The starting design is a helical minibinder of 68 residues, and its target is a YbhB/YbcL family Raf kinase inhibitor-like protein from Actinoallomurus. All structures and binding effects here are computed, and none is measured.

Target: MTLRSSAFDDHAEIPKEYSHEAGDVSPPLRWSGVPDRAVELVLRCEDPDAPVGTFVHWLLAGVPPESEGVAAGDPPTGSVPGRNDYGRPGYGGPHPPPGDRPHRYVFRLLALSEPSGMTTGFSAGDLDEAVEDRVLAAGTLVGVYGR

Starting design: GFEDLSPRDREYYGALAKKLAKRFARRRGRRRVSKEDLEEAYRRLIGMPRLPEYQKDKLRALLEELNR

Folding the sequences together gives this model.
Amino acid sequence: MTLRSSAFDDHAEIPKEYSHEAGDVSPPLRWSGVPDRAVELVLRCEDPDAPVGTFVHWLLAGVPPESEGVAAGDPPTGSVPGRNDYGRPGYGGPHPPPGDRPHRYVFRLLALSEPSGMTTGFSAGDLDEAVEDRVLAAGTLVGVYGR
Amino acid sequence: GFEDLSPRDREYYGALAKKLAKRFARRRGRRRVSKEDLEEAYRRLIGMPRLPEYQKDKLRALLEELNR
Repeated sequence: MTLRSSAFDDHAEIPKEYSHEAGDVSPPLRWSGVPDRAVELVLRCEDPDAPVGTFVHWLLAGVPPESEGVAAGDPPTGSVPGRNDYGRPGYGGPHPPPGDRPHRYVFRLLALSEPSGMTTGFSAGDLDEAVEDRVLAAGTLVGVYGR
Repeated sequence: GFEDLSPRDREYYGALAKKLAKRFARRRGRRRVSKEDLEEAYRRLIGMPRLPEYQKDKLRALLEELNR
């Protein structure tokens, strides 16, 4: 299973328009190779390089397994946003401090064999528990962002 | 200066402190973050040797607002 973006290559810089300072617009993503048995996709974006450990930028569940991507700022109809570490459902963009080394923003797409049962505002911990032993395939895309 | 705290900076640095404060609350057996947990979180971040000074200034501004 493959996860990519039309806006940046794997391990390349995320364009500023998808940053926190530019207004928290999610980047466009596309994926392929979803297993036929998948009943749900879940998507997450996390920064493991933040001062307080992993910072959760995006949690999205209820993504249709037949879907092929998400447009910028436009999550799939019927998808379920989780609470990011800014305290809101949906996407919150990168905000690494100027002069710090660029942070990694790890996007992961998981194909699930069973429904996650997530409802709006779910936590990263809720998702971690719900996906345990249900992951059929995963795709990873790493963006970097620094100033 | 704490007057340089943009809405985006406020949201981000506030989120950093809250995430750390939630850890303190959990380790102490509490569900809710107290003001003391949040204050300690700001002080811990400000005390980090490798955090650039301009970031500490943002955190200091938020800590000052918390204590009004």

The binder lays its first helix across a surface made mostly of loops. Its R8 and E11 meet target H20 and form salt bridges with target D24 and R88, respectively. Binder Y12, A15 and L16 cover target F55, while K19 pairs with target D85. Further along, binder L51 touches target P51, and Y54 and Q55 of the third helix rest against target P97.

Each mutant is compared with the parent, the best design so far. Substitutions always refer to the binder.

What do D9K and L16P do? In the first helix, D9 hydrogen-bonds to target H95, and L16 lies against target P51 and F55.

Prediction: Binding is much weaker, and the mutant has no reliable placement. Proline probably disrupts the helix, and lysine reverses a charge, so either could be responsible.

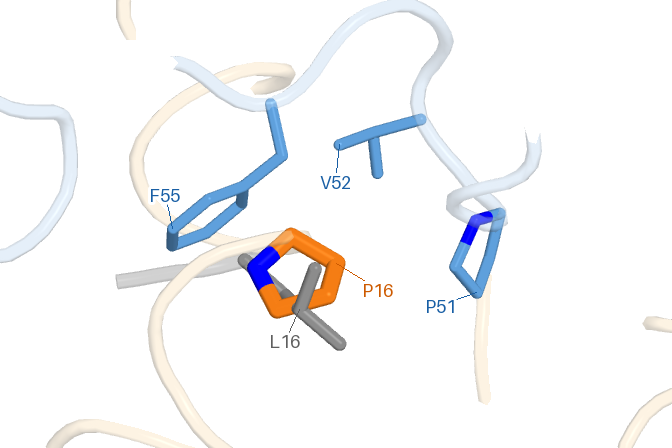
L16P overlaid on the parent's pose near target P51, V52 and F55, with the old side chain gray, the new one orange and target residues blue. Each close-up shows one of several predicted models, with close polar atoms joined by dashes; the description keeps to bonds found in a majority of the models.

How do K18M and A61F fare? Neither K18, in the first helix, nor A61, in the third, keeps contact with the target.

Prediction: Binding is stronger, and this mutant becomes the parent. The new residues also stay off the target, and binder E11 loses contact with target Y86. The contacts do not explain the gain.

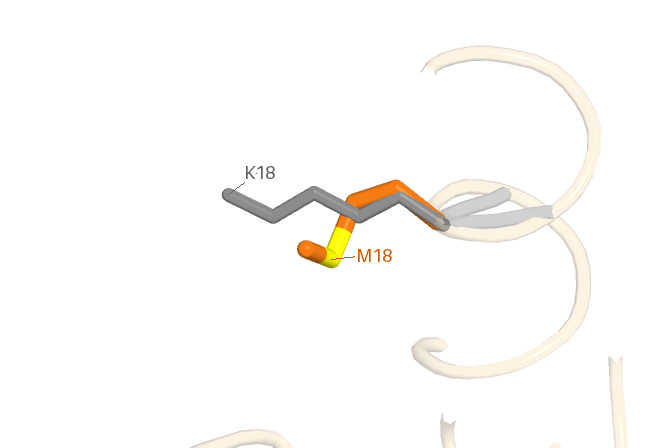
K18M, with no target residue near enough to draw.

What follows from D9N with L51Y? In this parent, D9 bonds to target H95 and also forms a salt bridge with target R147. The loop residue L51 touches target P51.

Prediction: Binding weakens sharply. N9 keeps the hydrogen bond but loses the salt bridge. Y51 reaches target P51 and P97, while binder Y54 leaves P97. The missing charge or the bulkier ring may be the cost.

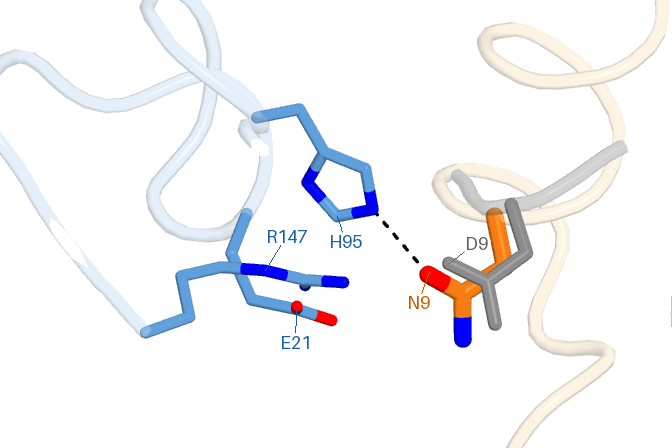
D9N with target E21, H95 and R147.

What about R8A and L16Q? R8 hydrogen-bonds to target H20, lies along H20 and E21, and pairs with D24. L16 now contacts target P51, V52 and F55.

Prediction: The mutant binds far more weakly. A8 touches only target H95. Q16 keeps leucine's neighbors and adds a hydrogen bond to the V52 backbone. That bond may be poor compensation for a polar group on a nonpolar patch and less coverage of H20.

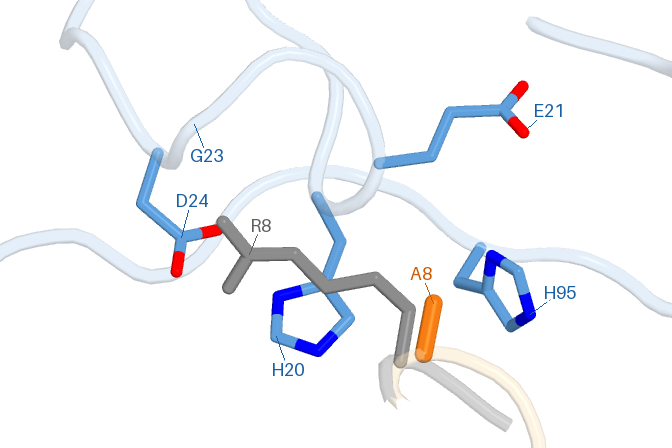
R8A with target H20, E21, D24 and H95.

How does the first helix respond to A15G and R23W? A15 sits against target F55 and Y86, and R23 hydrogen-bonds to the target's V52 backbone.

Prediction: Binding is much weaker, with no dependable pose. Glycine removes a methyl group from the interface and may loosen the helix, though the large tryptophan could also interfere.

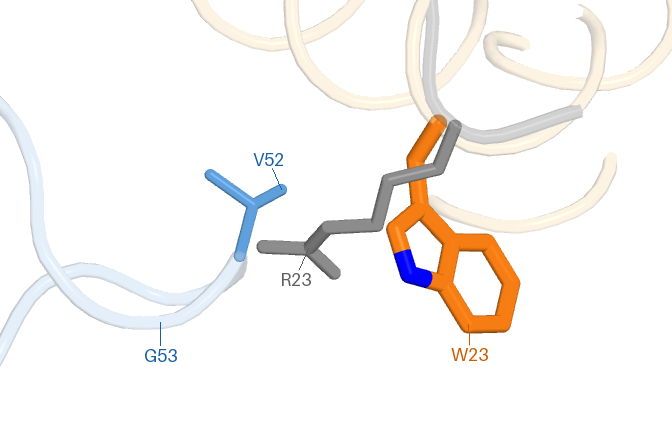
R23W overlaid on the parent's pose near target V52 and G53.

What happens with E11F and A15W? E11 touches target H20 and pairs with R88, while A15 faces target F55 and Y86.

Prediction: There is a large loss of binding, and the complex is uncertain. Phenylalanine cannot form the salt bridge, and tryptophan probably overfills alanine's space.

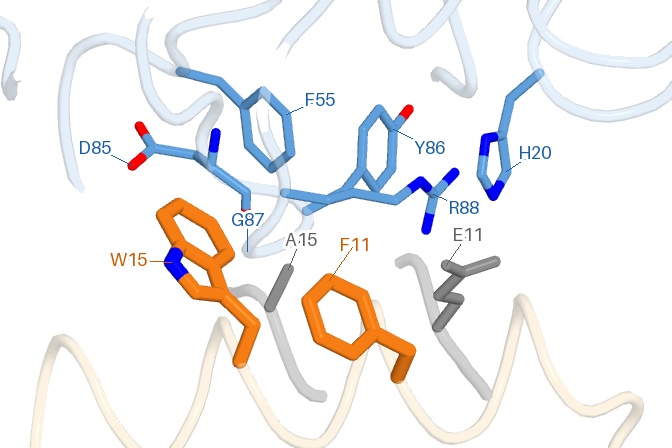
A15W and E11F with target H20, F55, Y86 and R88.

What is the effect of R23Y and L51M? R23 bonds to the backbone of target V52, and L51 rests on target P51.

Prediction: Binding is about the same, and the parent stays. Y23 makes no lasting contact, M51 still meets P51, and binder Y54 slips off target P97. The R23 hydrogen bond appears dispensable, and methionine seems an adequate nonpolar substitute for leucine.

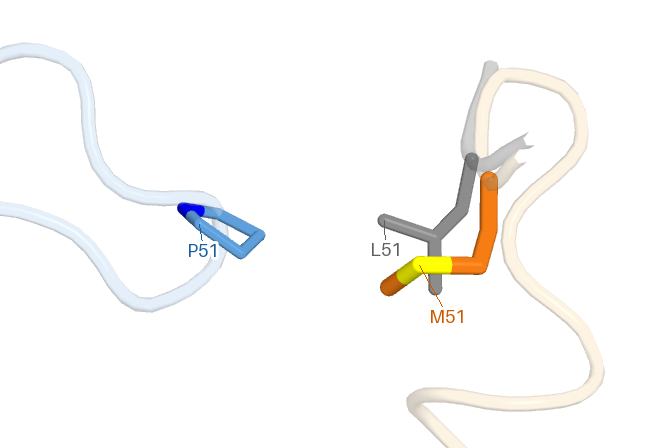
L51M beside target P51.

Where do R8F and M48N lead? R8 engages target H20, E21 and D24, while the loop residue M48 only grazes target P51.

Prediction: Binding is essentially unchanged, so the parent is kept. F8 lies against H20 and E21 without arginine's hydrogen bonds or salt bridge, and N48 stays clear of the target. Covering this surface may matter more than charge at position 8.

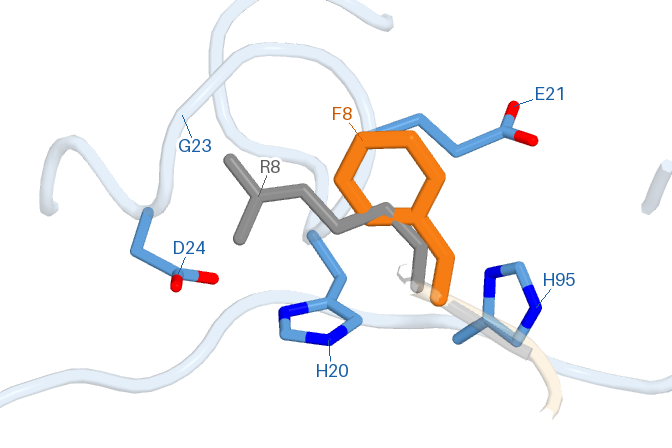
R8F with target H20, E21, D24 and H95.

What do A15K and Y54K bring? A15 contacts target F55 and Y86. Y54, in the third helix, lies on target P97 and P98 and hydrogen-bonds to the P98 backbone.

Prediction: Far weaker binding results. K15 touches Y86 but not F55, K54 disengages, and binder K58 ends up near the like-charged target R147. Binder R8 and E11 also lose contacts with target H20, suggesting that the long lysine at 15 shifts the helix. Losing the tyrosine ring may contribute too.

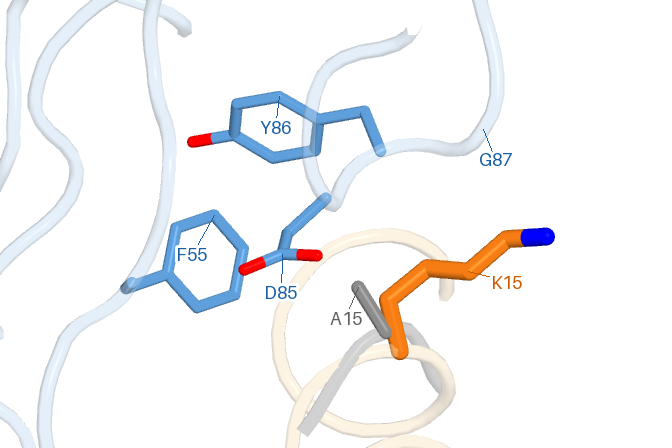
A15K with target F55, D85 and Y86.

How do D9E and L16K compare with the parent? D9 holds target H95 and R147, and L16 covers target P51, V52 and F55.

Prediction: Binding is much weaker, and no clear pose emerges. Lysine brings a charge to a nonpolar patch, which is probably costly. Glutamate keeps aspartate's charge, but its extra length may fit poorly.

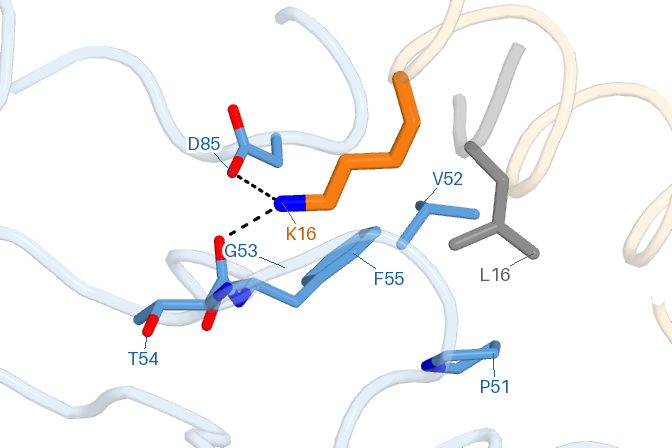
L16K with target P51, V52, F55 and D85.

What comes of R8K and Y12Q? R8 meets target H20, E21 and D24, while Y12 nestles among target F55, Y86 and H95.

Prediction: Binding weakens greatly, leaving the placement unresolved. Since position 8 tolerates phenylalanine in an earlier mutant, the loss of the Y12 ring is the likelier cause, although lysine is not tested alone.

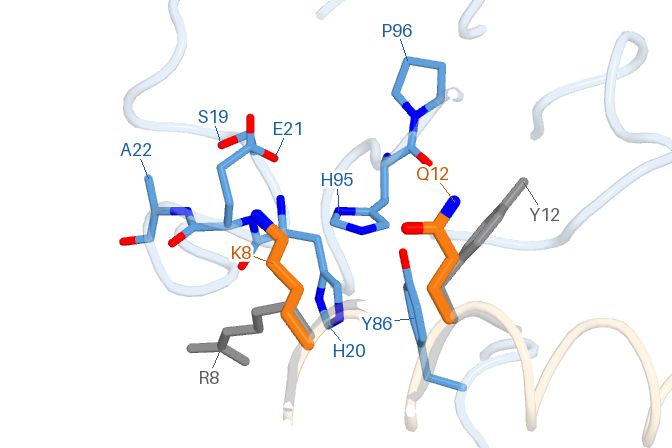
R8K and Y12Q overlaid on the parent's pose near target H20, E21, Y86 and H95.

What if A15T accompanies R23Y? A15 lies against target F55 and Y86, and R23 bonds to the target's V52 backbone.

Prediction: The mutant is a much weaker binder, without a trustworthy pose. R23Y is tolerated alongside L51M, so suspicion falls on threonine. Its branched side chain may crowd the target's rings and is less suited to a helix.

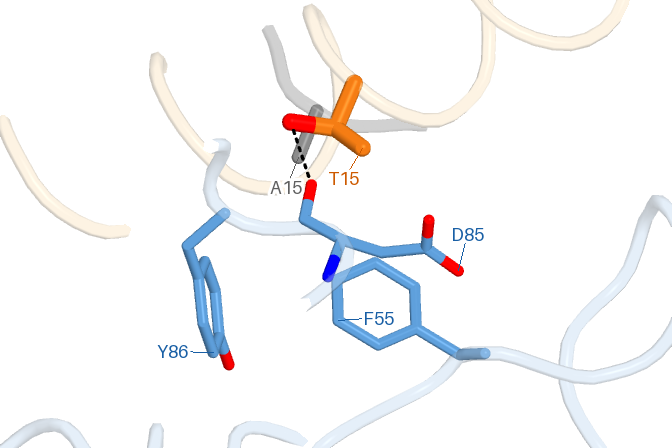
A15T with target F55, D85 and Y86.

How do L16E and R23K play out? L16 contacts target P51, V52 and F55, and R23 reaches the V52 backbone.

Prediction: Binding is far weaker, and the arrangement cannot be reliably modelled. Because the R23 bond appears dispensable, the likelier problem is glutamate's charge against nonpolar side chains.

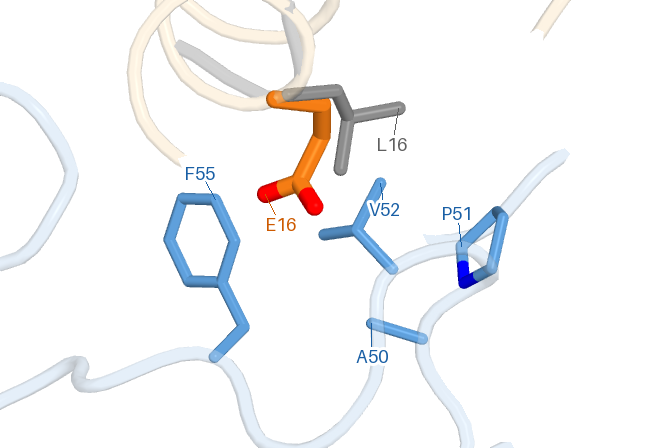
L16E overlaid on the parent's pose near target A50, P51, V52 and F55.

What do P52N and Q55L change? The loop residue P52 only brushes target D100, and Q55, in the third helix, touches target P97.

Prediction: Binding strengthens, making this mutant the parent. N52 hydrogen-bonds to target D100 and the P98 backbone, and L55 stays on P97. Binder Y54 gives up its P97 contact and its bond to P98. Asparagine offers hydrogen-bond donors that proline lacks, a plausible benefit, though leucine may share the credit.

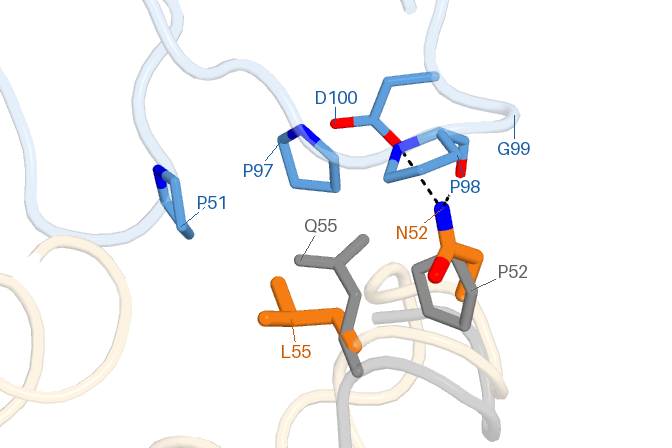
P52N and Q55L with target P97, P98, G99 and D100.

What is the result of D9H with Y12W? D9 bonds to target H95 and R147, and Y12 contacts target F55, Y86 and H95.

Prediction: Binding becomes much weaker. H9 rests against H95 but makes neither of aspartate's bonds. W12 keeps tyrosine's partners and adds a hydrogen bond to the H95 backbone, while binder L16 leaves target V52. The lost salt bridge is a likely cost, and the larger ring may also nudge the helix.

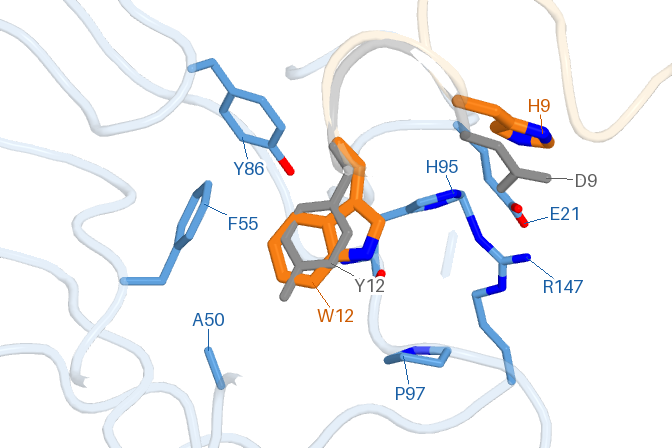
Y12W and D9H with target F55, Y86, H95 and R147.

How about D9R and L45M? D9 interacts with target H95 and R147, and L45, in the second helix, touches target V52.

Prediction: Binding drops steeply, and no convincing complex forms. Methionine is a mild change, whereas arginine puts a positive charge where R147 had a negative partner, so repulsion is the likelier explanation.

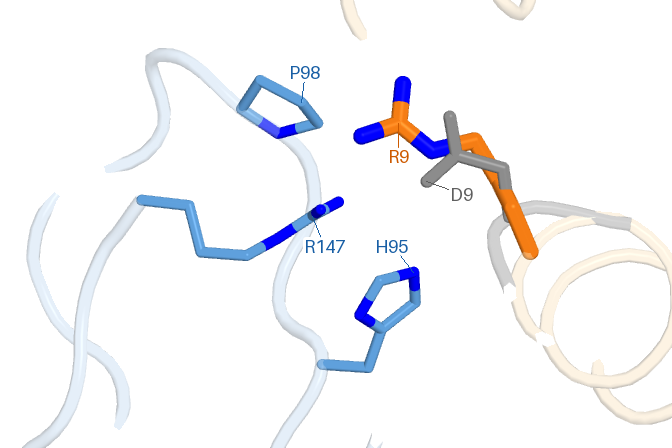
D9R with target H95, P98 and R147.

What follows from Y12L and Y13R? Y12 sits among target F55, Y86 and H95. Its neighbor Y13 makes only glancing contact with target P97, P98 and R147.

Prediction: Much weaker binding comes with an uncertain pose. Leucine may not fill the space of a flat ring, and the new arginine could be repelled by R147.

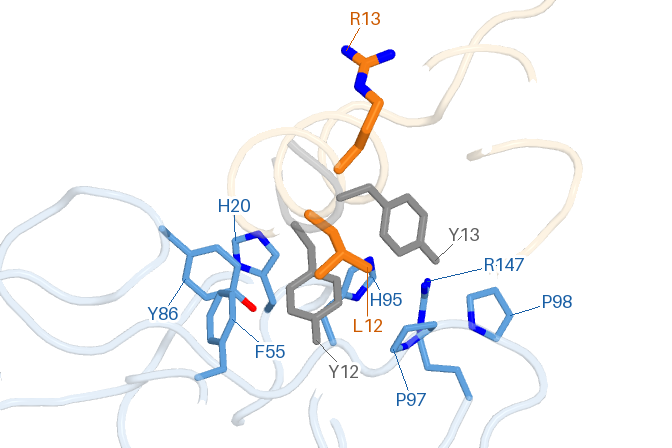
Y12L and Y13R with target F55, Y86, H95, P97 and R147.

What do D9Q and L16W do? D9 bonds to target H95 and R147, and L16 lies on target P51, V52 and F55.

Prediction: Binding is far weaker. Q9 only skims H95 and has no salt bridge. W16 keeps leucine's contacts and extends to target P97, but binder L45 loses target V52. The added bulk may disturb the fit, or simply fail to offset the lost charge.

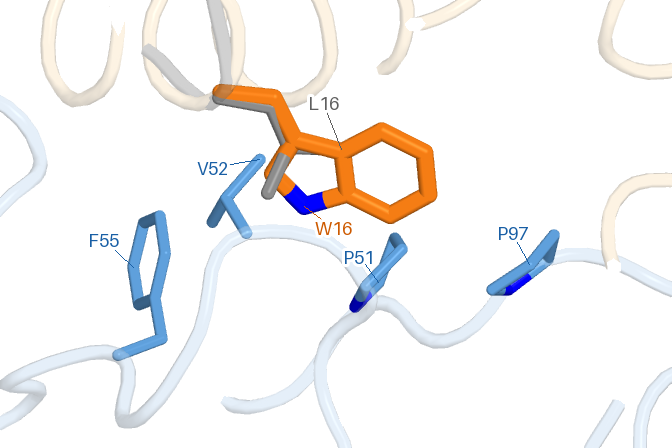
L16W with target P51, V52, F55 and P97.

How do L55E and F61A fare? In the third helix, L55 touches target P97, while F61 has no regular contact with the target.

Prediction: Binding is stronger, and the mutant replaces the parent. E55 stays on P97 despite the like charge of nearby target D100, and A61 remains off the interface. Binder L20 gains target V52 as L16 loses it, and binder R50 settles against target P51. A small repositioning may help, but the contacts give no clear cause.

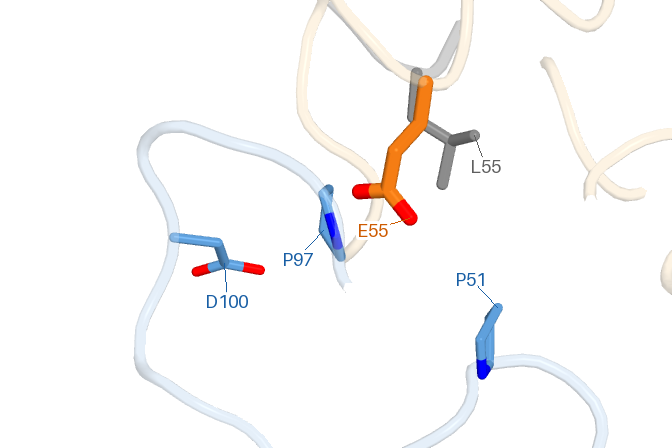
L55E with target P51, P97 and D100.

This last mutant is the best design overall, with a confidently modelled interface and much stronger predicted binding than the start. It carries K18M, P52N and Q55E, with position 61 back to alanine.

Final design: GFEDLSPRDREYYGALAMKLAKRFARRRGRRRVSKEDLEEAYRRLIGMPRLNEYEKDKLRALLEELNR

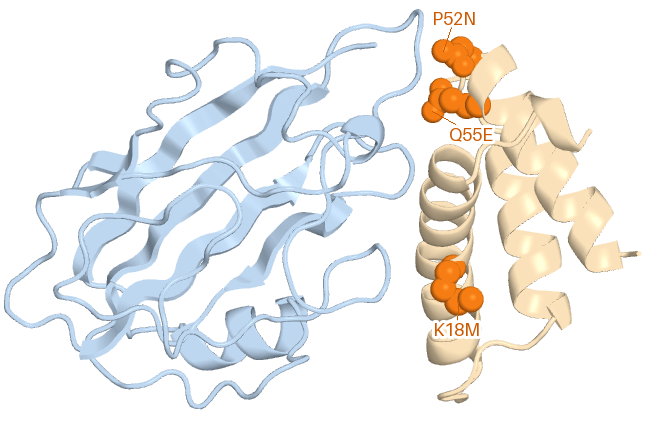
The final complex, with the target pale blue, the binder pale orange and side chains that differ from the start as orange spheres.

The predictions favor keeping the core contacts of the first helix, although paired substitutions make each position's role an inference. That means aspartate at binder position 9 for target H95 and R147, and tyrosine at 12 among target F55, Y86 and H95. It also means a small alanine at 15 against target F55 and Y86, and a medium nonpolar leucine at 16 against target P51 and F55. Binder E11 and K19 supply salt bridges to target R88 and D85, though K19 is never varied.

The edges appear more flexible. Binder position 8 accepts arginine or phenylalanine over target H20 and E21, position 23 can do without its hydrogen bond, and position 51 takes leucine or methionine. The favored design also has asparagine at 52 bonding to the target's P98 backbone, tyrosine at 54 against P98, and glutamate at 55 against P97.

The predictions argue against removing or lengthening the acidic side chain at 9, replacing the tyrosine at 12, changing the size of 15, or putting proline, polar groups or extra bulk at 16.